An aspartate on a helix of the target, a PadR family transcriptional regulator from Dactylosporangium, meets an arginine, a lysine and a tyrosine of the starting antibody Fv. All structures and outcomes here are computed, and none is measured.

Target: MTTDDPPALSTAGLHVLLALGDGPRHGYAIMQAVAAESAGTVQLGPTTLYRTLRTLHDAGLVSEIAHDDPAGDARRRYYQITDAGRRAAGAQLRRLQTLIDIARTKRLIHPGLA

Starting design: VH: QVQLQQSRAELARPGASVKMSCKASGYGSAWYRLQWVKQRPGQALEWIGYIVPLDGNTKNNQKFKDKATLTADKSSSTAYMQLSSLTSDDSAVYYCARKQDNDEYWGQGTTLTVSS VL: DIVLTQSPAILSVTPGDSVSLSCRASQSVDDDLHWYQQRSHESPRLLITYANERASGIPSRFSGNGSGTDFTLNINSVETEDFGMYFCQQSFLGLSTFGGGTKLEIK

Computed backbone of the complex, before any changes:
Amino acid sequence: MTTDDPPALSTAGLHVLLALGDGPRHGYAIMQAVAAESAGTVQLGPTTLYRTLRTLHDAGLVSEIAHDDPAGDARRRYYQITDAGRRAAGAQLRRLQTLIDIARTKRLIHPGLA
Amino acid sequence: QVQLQQSRAELARPGASVKMSCKASGYGSAWYRLQWVKQRPGQALEWIGYIVPLDGNTKNNQKFKDKATLTADKSSSTAYMQLSSLTSDDSAVYYCARKQDNDEYWGQGTTLTVSS
Amino acid sequence: DIVLTQSPAILSVTPGDSVSLSCRASQSVDDDLHWYQQRSHESPRLLITYANERASGIPSRFSGNGSGTDFTLNINSVETEDFGMYFCQQSFLGLSTFGGGTKLEIK
């Protein structure tokens, strides 16, 4: 690991960034996307999601977008992955690939399961 | 532990520009969002803006859009703020700060004195 | 522009008193409100983030509540080290402002 790599992301943080990879989403849509993309193995309740988004936003990995409703009835906060967020997610995925390689060497992963 | 070391006090003439720095130590801490705050003696804190060194994105208080320019060099873990067209109103202590989860790390402040 | 109004401007108390400091926003900032302490000649120190979450190392006598426009910082049993300035900050949608501050002083 080089000193140029961003710090590690939590599991929840990585999944939230992945859920935002193809466009902005409001909070509930992020929860749905994370559950779907993890086949249910990662399920973020509202409290955990909100704290994860705050951590990512405070780090600059997501930005907030006001959604202007043409009807003017509600102000809705959308989240968008930033370039920093994309770089951090990529770095984390490279770290995970390294861990998979180590696990194969240590026989924690059956050789035929690639 | 994250530490933010700010550059030393500056003395400048009206109309000049100064560039102050905020260097982060500690692994990875220089990559995330860092805000800048102004405080004149005996007065409230004023938010200037933030920069995300990892991608260079900034957000600025409109009051400071023509006054302060935020940049960063992630290879040296250093953020910079340049103040231009200095006046006596720019005399203040300037802080950098970085929030991580529920913690926030503050630099010691850089005092700028603008005197005719 | 979101204006934060802190009250009172000055709060004089005796150590051991319990106090509440107010921060009112000109429009909703959801939970994106943070409280800072600043002692004389020191950098600001984060006390409470996102309305009600204490920063690491902050004593439990500090607590925050509120959402939307009305926020309160509570200090239960003020200690001599607590005197100084208190500021609120909102960070709604990535733009930030500070309140004018409340000075907590010894009576």

That aspartate is Asp58. Numbering is sequential along each chain; binder residues are marked VH or VL, and unmarked residues are the target's. Each mutant is compared with the template, the best design so far.

## Mutant 1

VH R33L and VL D31N/Y50F alter the salt bridges from VH Arg33 to Asp58 and VL Asp31 to Arg54, and VL Tyr50's hydrogen bond to Asp58. The predicted hold is looser. The Fv docks differently, with VH Leu33 against Pro46, possibly because neither leucine nor phenylalanine can pair with Asp58.

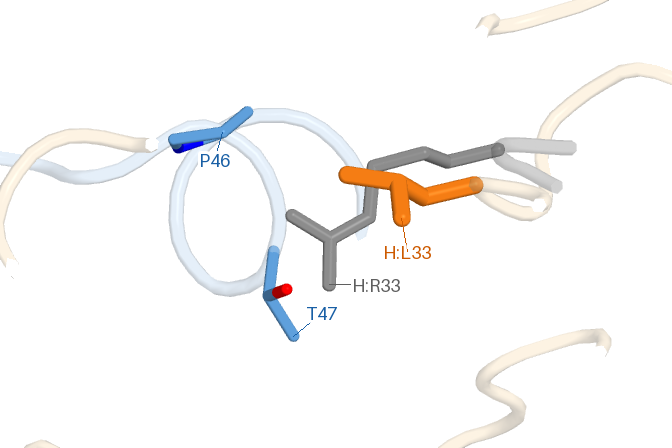
VH R33L near Pro46 and Thr47, with the old binder laid onto the new pose (old side chain gray, new orange, target residues blue). The close-ups each come from a single predicted structure, whose polar contacts are dashed; the text follows the consensus of the predictions, so the two can differ.

## Mutant 2

VL F92L/G94S edits CDR-L3, where VL Phe92 lies against Arg77 and VL Gly94 grazes His57 and Glu64. The pair seems inconsequential for predicted binding. Leucine keeps the Arg77 contact, suggesting that a ring is optional, and serine hydrogen-bonds to His57 without evident benefit.

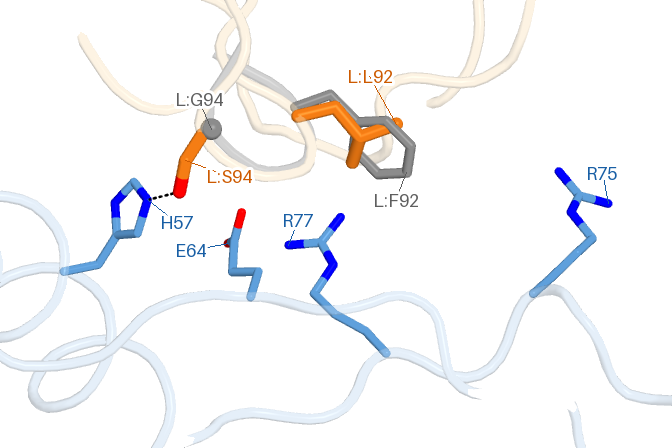
VL F92L/G94S with His57, Glu64, Arg75 and Arg77.

## Mutant 3

VH D101R replaces a CDR-H3 hydrogen-bond partner of Thr55, and VL L93Y a leucine against Glu64. Introducing them is predicted to lower binding sharply, and no reliable pose emerges. The new arginine may be repelled by Arg51 and Arg54 on Thr55's helix, though the tyrosine could also contribute.

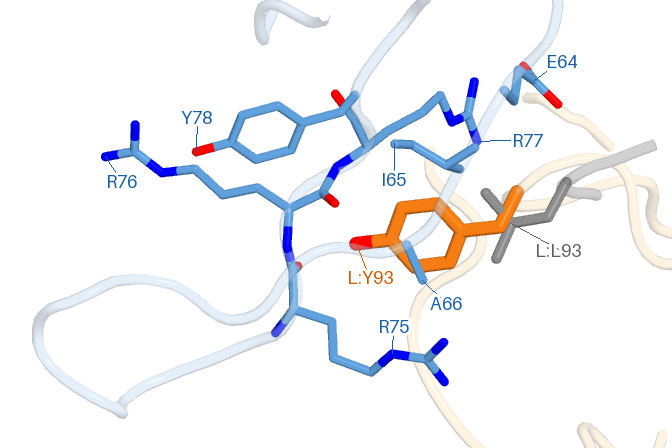
VL L93Y with Glu64 to Ala66 and Arg75 to Tyr78.

## Mutant 4

VL Y50R/G94D replaces the tyrosine touching Arg54 and Asp58 and the glycine near His57. The modelled hold is neither tighter nor looser. VL Arg50 loses the Asp58 bond and meets like charge at Arg54. VL Asp94 hydrogen-bonds to His57 and the Glu64 backbone, though near that residue's negative charge. Gains and losses may cancel.

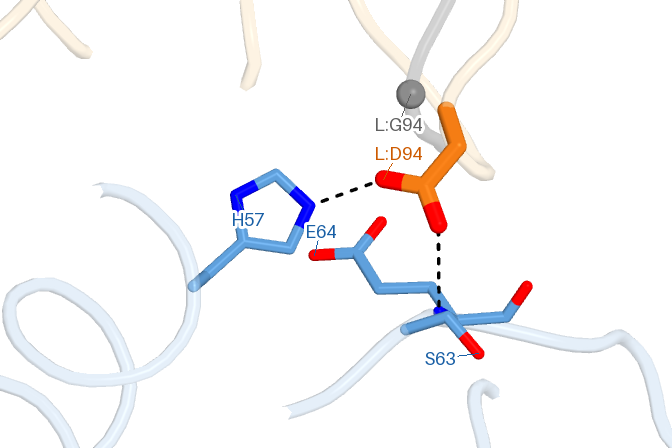
VL G94D with His57, Ser63 and Glu64.

## Mutant 5

VH R33S and VL D30E/Y50T shorten two partners of Asp58 and lengthen an aspartate bridging to Arg77. The combination appears strongly unfavorable to predicted binding. Its placement is uncertain, but serine and threonine are probably too short to maintain the Asp58 contacts.

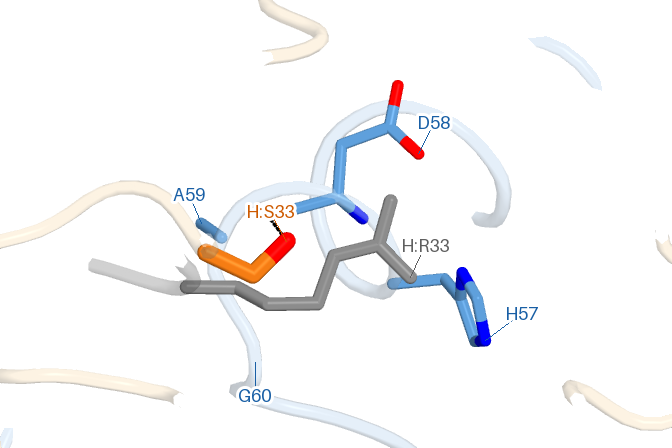
VH R33S with His57, Asp58, Ala59 and Gly60.

## Mutant 6

VH Y32F edits a ring touching Pro7, Ala59 and Leu61, while VL D31N/Y50I changes two neighbors of Arg54. Binding is expected to fall steeply. With no dependable pose, the loss of a hydroxyl, a charge and an Asp58 partner cannot be weighed separately.

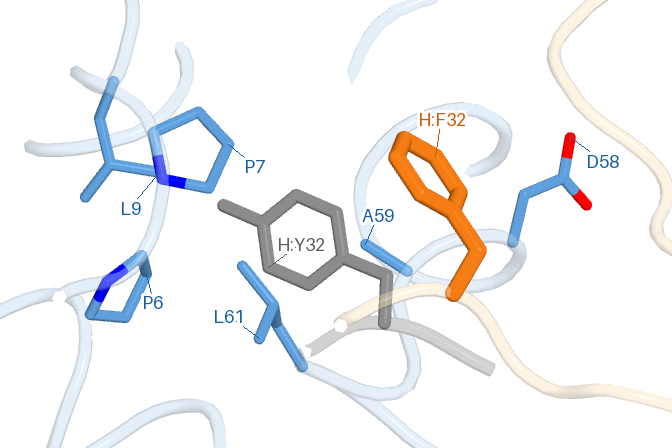
VH Y32F with Pro6, Pro7, Leu9, Asp58, Ala59 and Leu61.

## Mutant 7

VH L54M/D55E edits CDR-H2. VH Leu54 touches Pro6, Ala84 and Arg87, while VH Asp55 rests against Asp83 and hydrogen-bonds to the Ala84 backbone. The computed hold is far looser, without a trustworthy pose. Glutamate keeps the charge but may overshoot that backbone; methionine may also fit poorly.

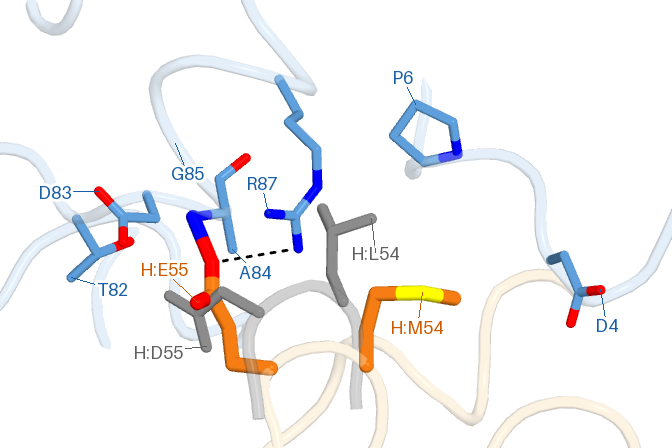
VH L54M/D55E with Pro6, Asp83, Ala84 and Arg87.

## Mutant 8

VH Y27F/D55Q and VL L93N change a marginal contact with Met1, the Ala84 hydrogen bond and the leucine against Glu64. The set looks highly unfavorable to modelled binding, and docking is unresolved. Glutamine is both longer than aspartate and uncharged, and asparagine gives up nonpolar surface; either could matter.

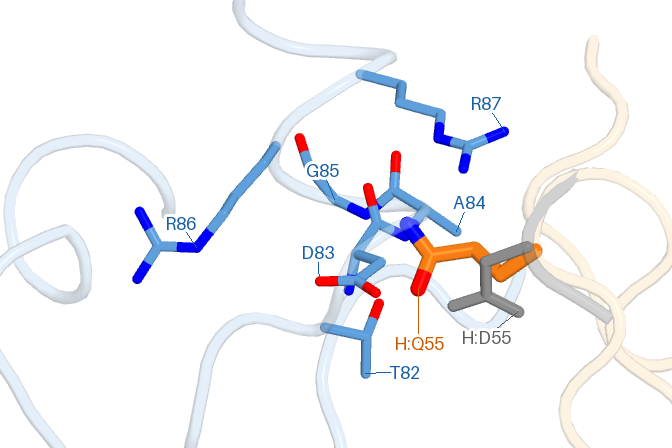
VH D55Q, laid onto the template's pose, with Thr82 to Arg87.

## Mutant 9

VH D55M removes the carboxylate at Ala84, and VL F92Y adds a hydroxyl to the ring against Arg77. Together they are predicted to lower binding greatly, leaving no credible pose. Glutamate, glutamine and methionine all accompany large losses, which suggests a need for aspartate's short reach, although none is tested alone.

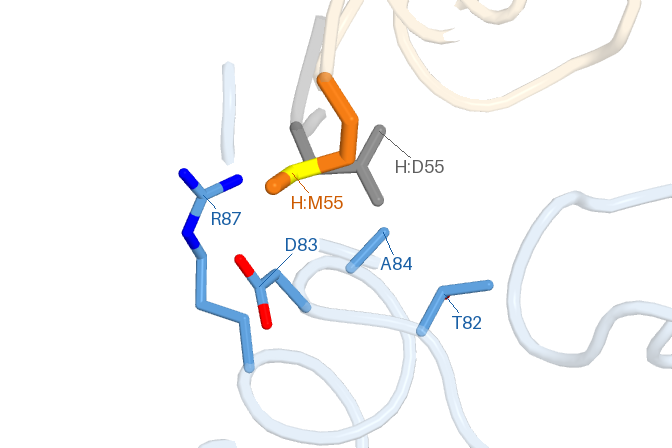
VH D55M with Thr82, Asp83, Ala84 and Arg87.

## Mutant 10

VH W31Y/Y32P edits CDR-H1, where tryptophan covers Asp4, Pro6 and Pro7, and tyrosine touches Pro7, Ala59 and Leu61. The predicted grip is looser. VH Tyr31 hydrogen-bonds to the Asp4 and Asp5 backbone, but VH Pro32 only brushes Ala59, and VH Arg33 loses its backbone bond to that residue. Proline probably removes packing and constrains the loop.

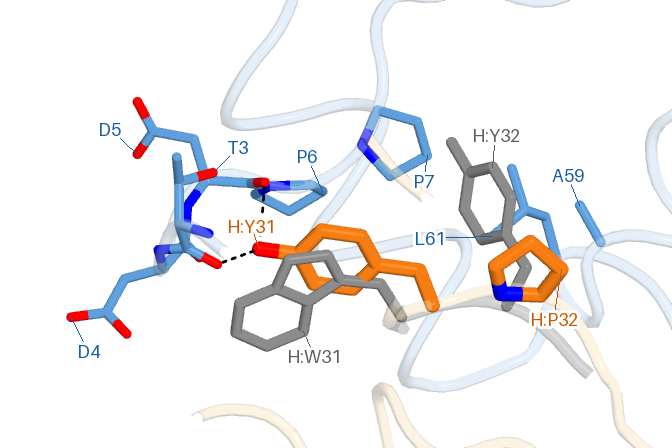
VH W31Y/Y32P with Thr3 to Pro7, Ala59 and Leu61.

## Mutant 11

VH Y27S/R33K and VL Y50K replace the tyrosine near Met1 and two partners of Asp58. These edits seem unfavorable to computed binding. VH Lys33 bonds to the His57 backbone and touches Asp58 without a salt bridge, VL Lys50 hardly reaches Arg54, and VH Lys99 loses its own Asp58 bridge. Positive charge alone apparently cannot preserve this network.

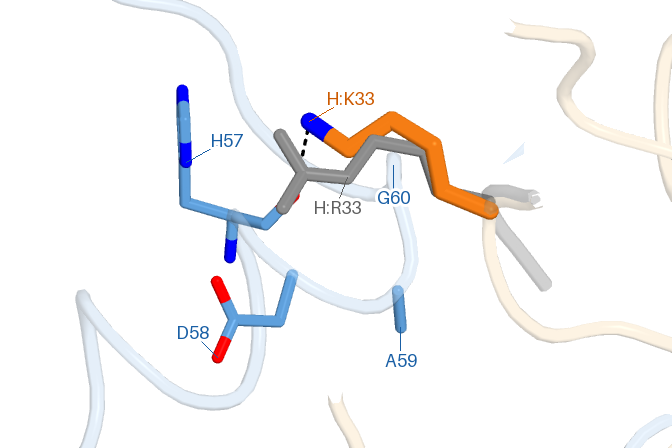
VH R33K with His57, Asp58, Ala59 and Gly60.

## Mutant 12

VH G28S and VL D31E/S91T change a glycine grazing Pro7, the aspartate bridging to Arg54 and a serine without steady contact. Introducing them is predicted to raise binding, and this mutant becomes the template. VH Ser28 settles against Pro7, VL Glu31 loses the bridge, and VL Thr91 stays clear of the target. The Pro7 contact may help, but no edit is isolated.

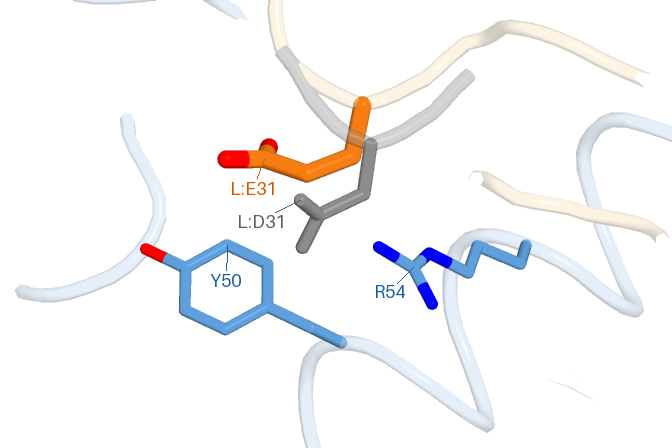
VL D31E with the target's Tyr50 and Arg54.

## Mutant 13

VH Q100I edits a CDR-H3 residue without steady contact, and VL L93F a leucine now touching Glu64 and Arg77. The modelled hold is tighter, and both edits are carried forward. VL Phe93 additionally covers Ile65 and Ala66, plausibly burying more strand surface. VH Ile100 could act only indirectly. The similar tyrosine in mutant 3 may have suffered from its hydroxyl or from the accompanying edit.

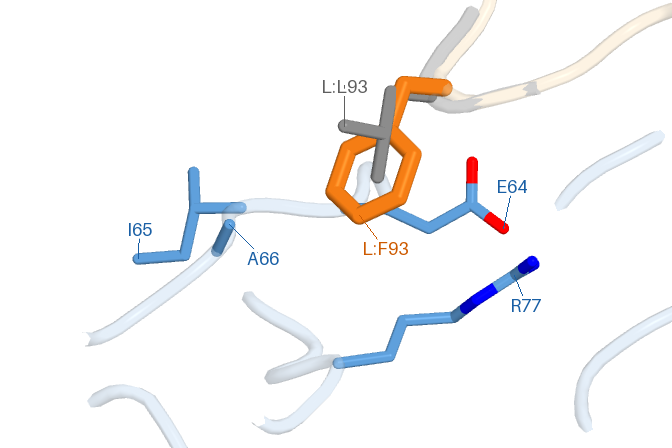
VL L93F with Glu64, Ile65, Ala66 and Arg77.

## Mutant 14

VH W31Y replaces a tryptophan now spanning Thr3 to Pro7, while VL R54L/F93L changes a noncontacting arginine and the ring on the strands. The set appears very unfavorable to predicted binding. The pose shifts: VH Tyr31 leaves Thr3 and Asp4 for Leu61 and Ala84, and VH Arg33 loses packing against Asp58. The smaller side chains may seat the Fv less well.

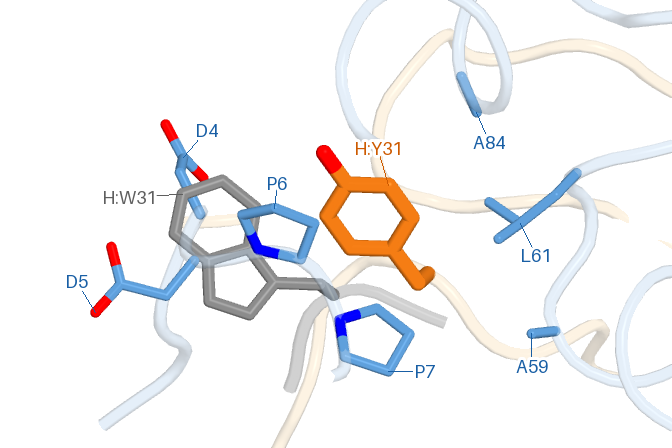
VH W31Y with Asp4 to Pro7, Ala59, Leu61 and Ala84.

## Mutant 15

VH W31Y and VL F93L shrink the same two aromatic contacts, leaving VL Arg54 in place. Binding is expected to drop markedly. The pose shifts similarly, so the loss does not require VL R54L. Because leucine served at VL 93 in earlier templates, VH W31Y is the likelier main cause, though it is never tested alone.

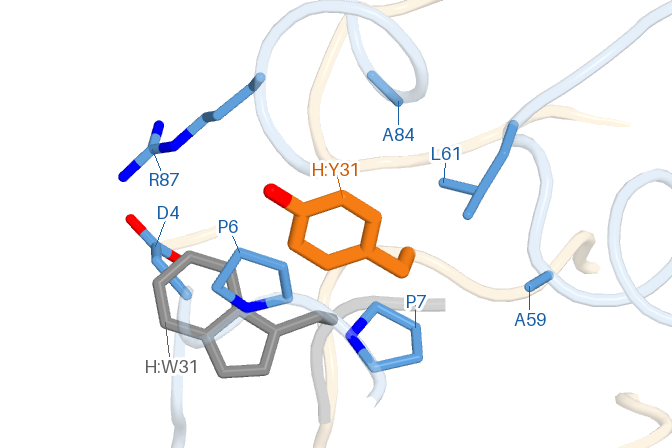
VH W31Y with Asp4, Pro6, Pro7, Ala59, Leu61, Ala84 and Arg87.

## The resulting design

Mutant 13 is the best overall, carrying VH G28S/Q100I and VL D31E/S91T/L93F. Its predicted binding is far better than the starting design's, and its interface is modelled with confidence.

Final design: VH: QVQLQQSRAELARPGASVKMSCKASGYSSAWYRLQWVKQRPGQALEWIGYIVPLDGNTKNNQKFKDKATLTADKSSSTAYMQLSSLTSDDSAVYYCARKIDNDEYWGQGTTLTVSS VL: DIVLTQSPAILSVTPGDSVSLSCRASQSVDEDLHWYQQRSHESPRLLITYANERASGIPSRFSGNGSGTDFTLNINSVETEDFGMYFCQQTFFGLSTFGGGTKLEIK

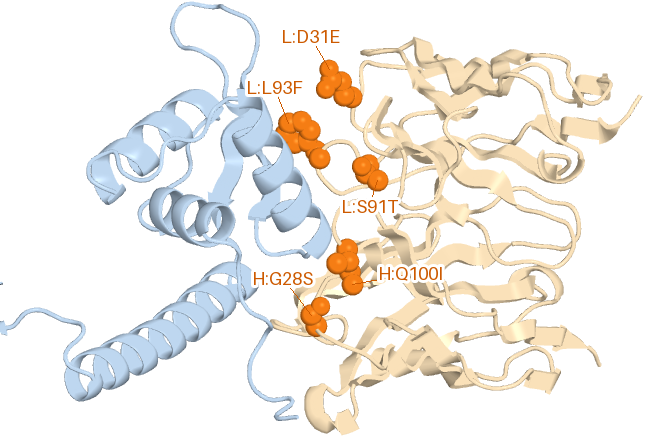
The final complex, with target pale blue, binder pale orange and side chains that differ from the start as orange spheres.

The predictions favor surrounding Asp58 with VH Arg33, VH Lys99 and VL Tyr50, although arginine at VL 50 is tolerated alongside VL G94D. They favor large aromatics, VH Trp31 and VH Tyr32, against the proline-containing N-terminal loop, with VH Ser28 beside Pro7. At Ala84 they prefer VH Leu54 and the short VH Asp55, and on the Glu64 to Ala66 strand, VL Phe93.

Carboxylates remain at VL 30 and 32 for Arg77, VL 53 for Arg54 and VH 101 for Thr55, while VL Asp31's salt bridge appears dispensable and VL 92 and 94 allow some variation. With the caution that every edit is tested in combination, the predictions argue against stripping Asp58 of its partners, shrinking the CDR-H1 rings, lengthening VH 55 or placing a positive charge at VH 101.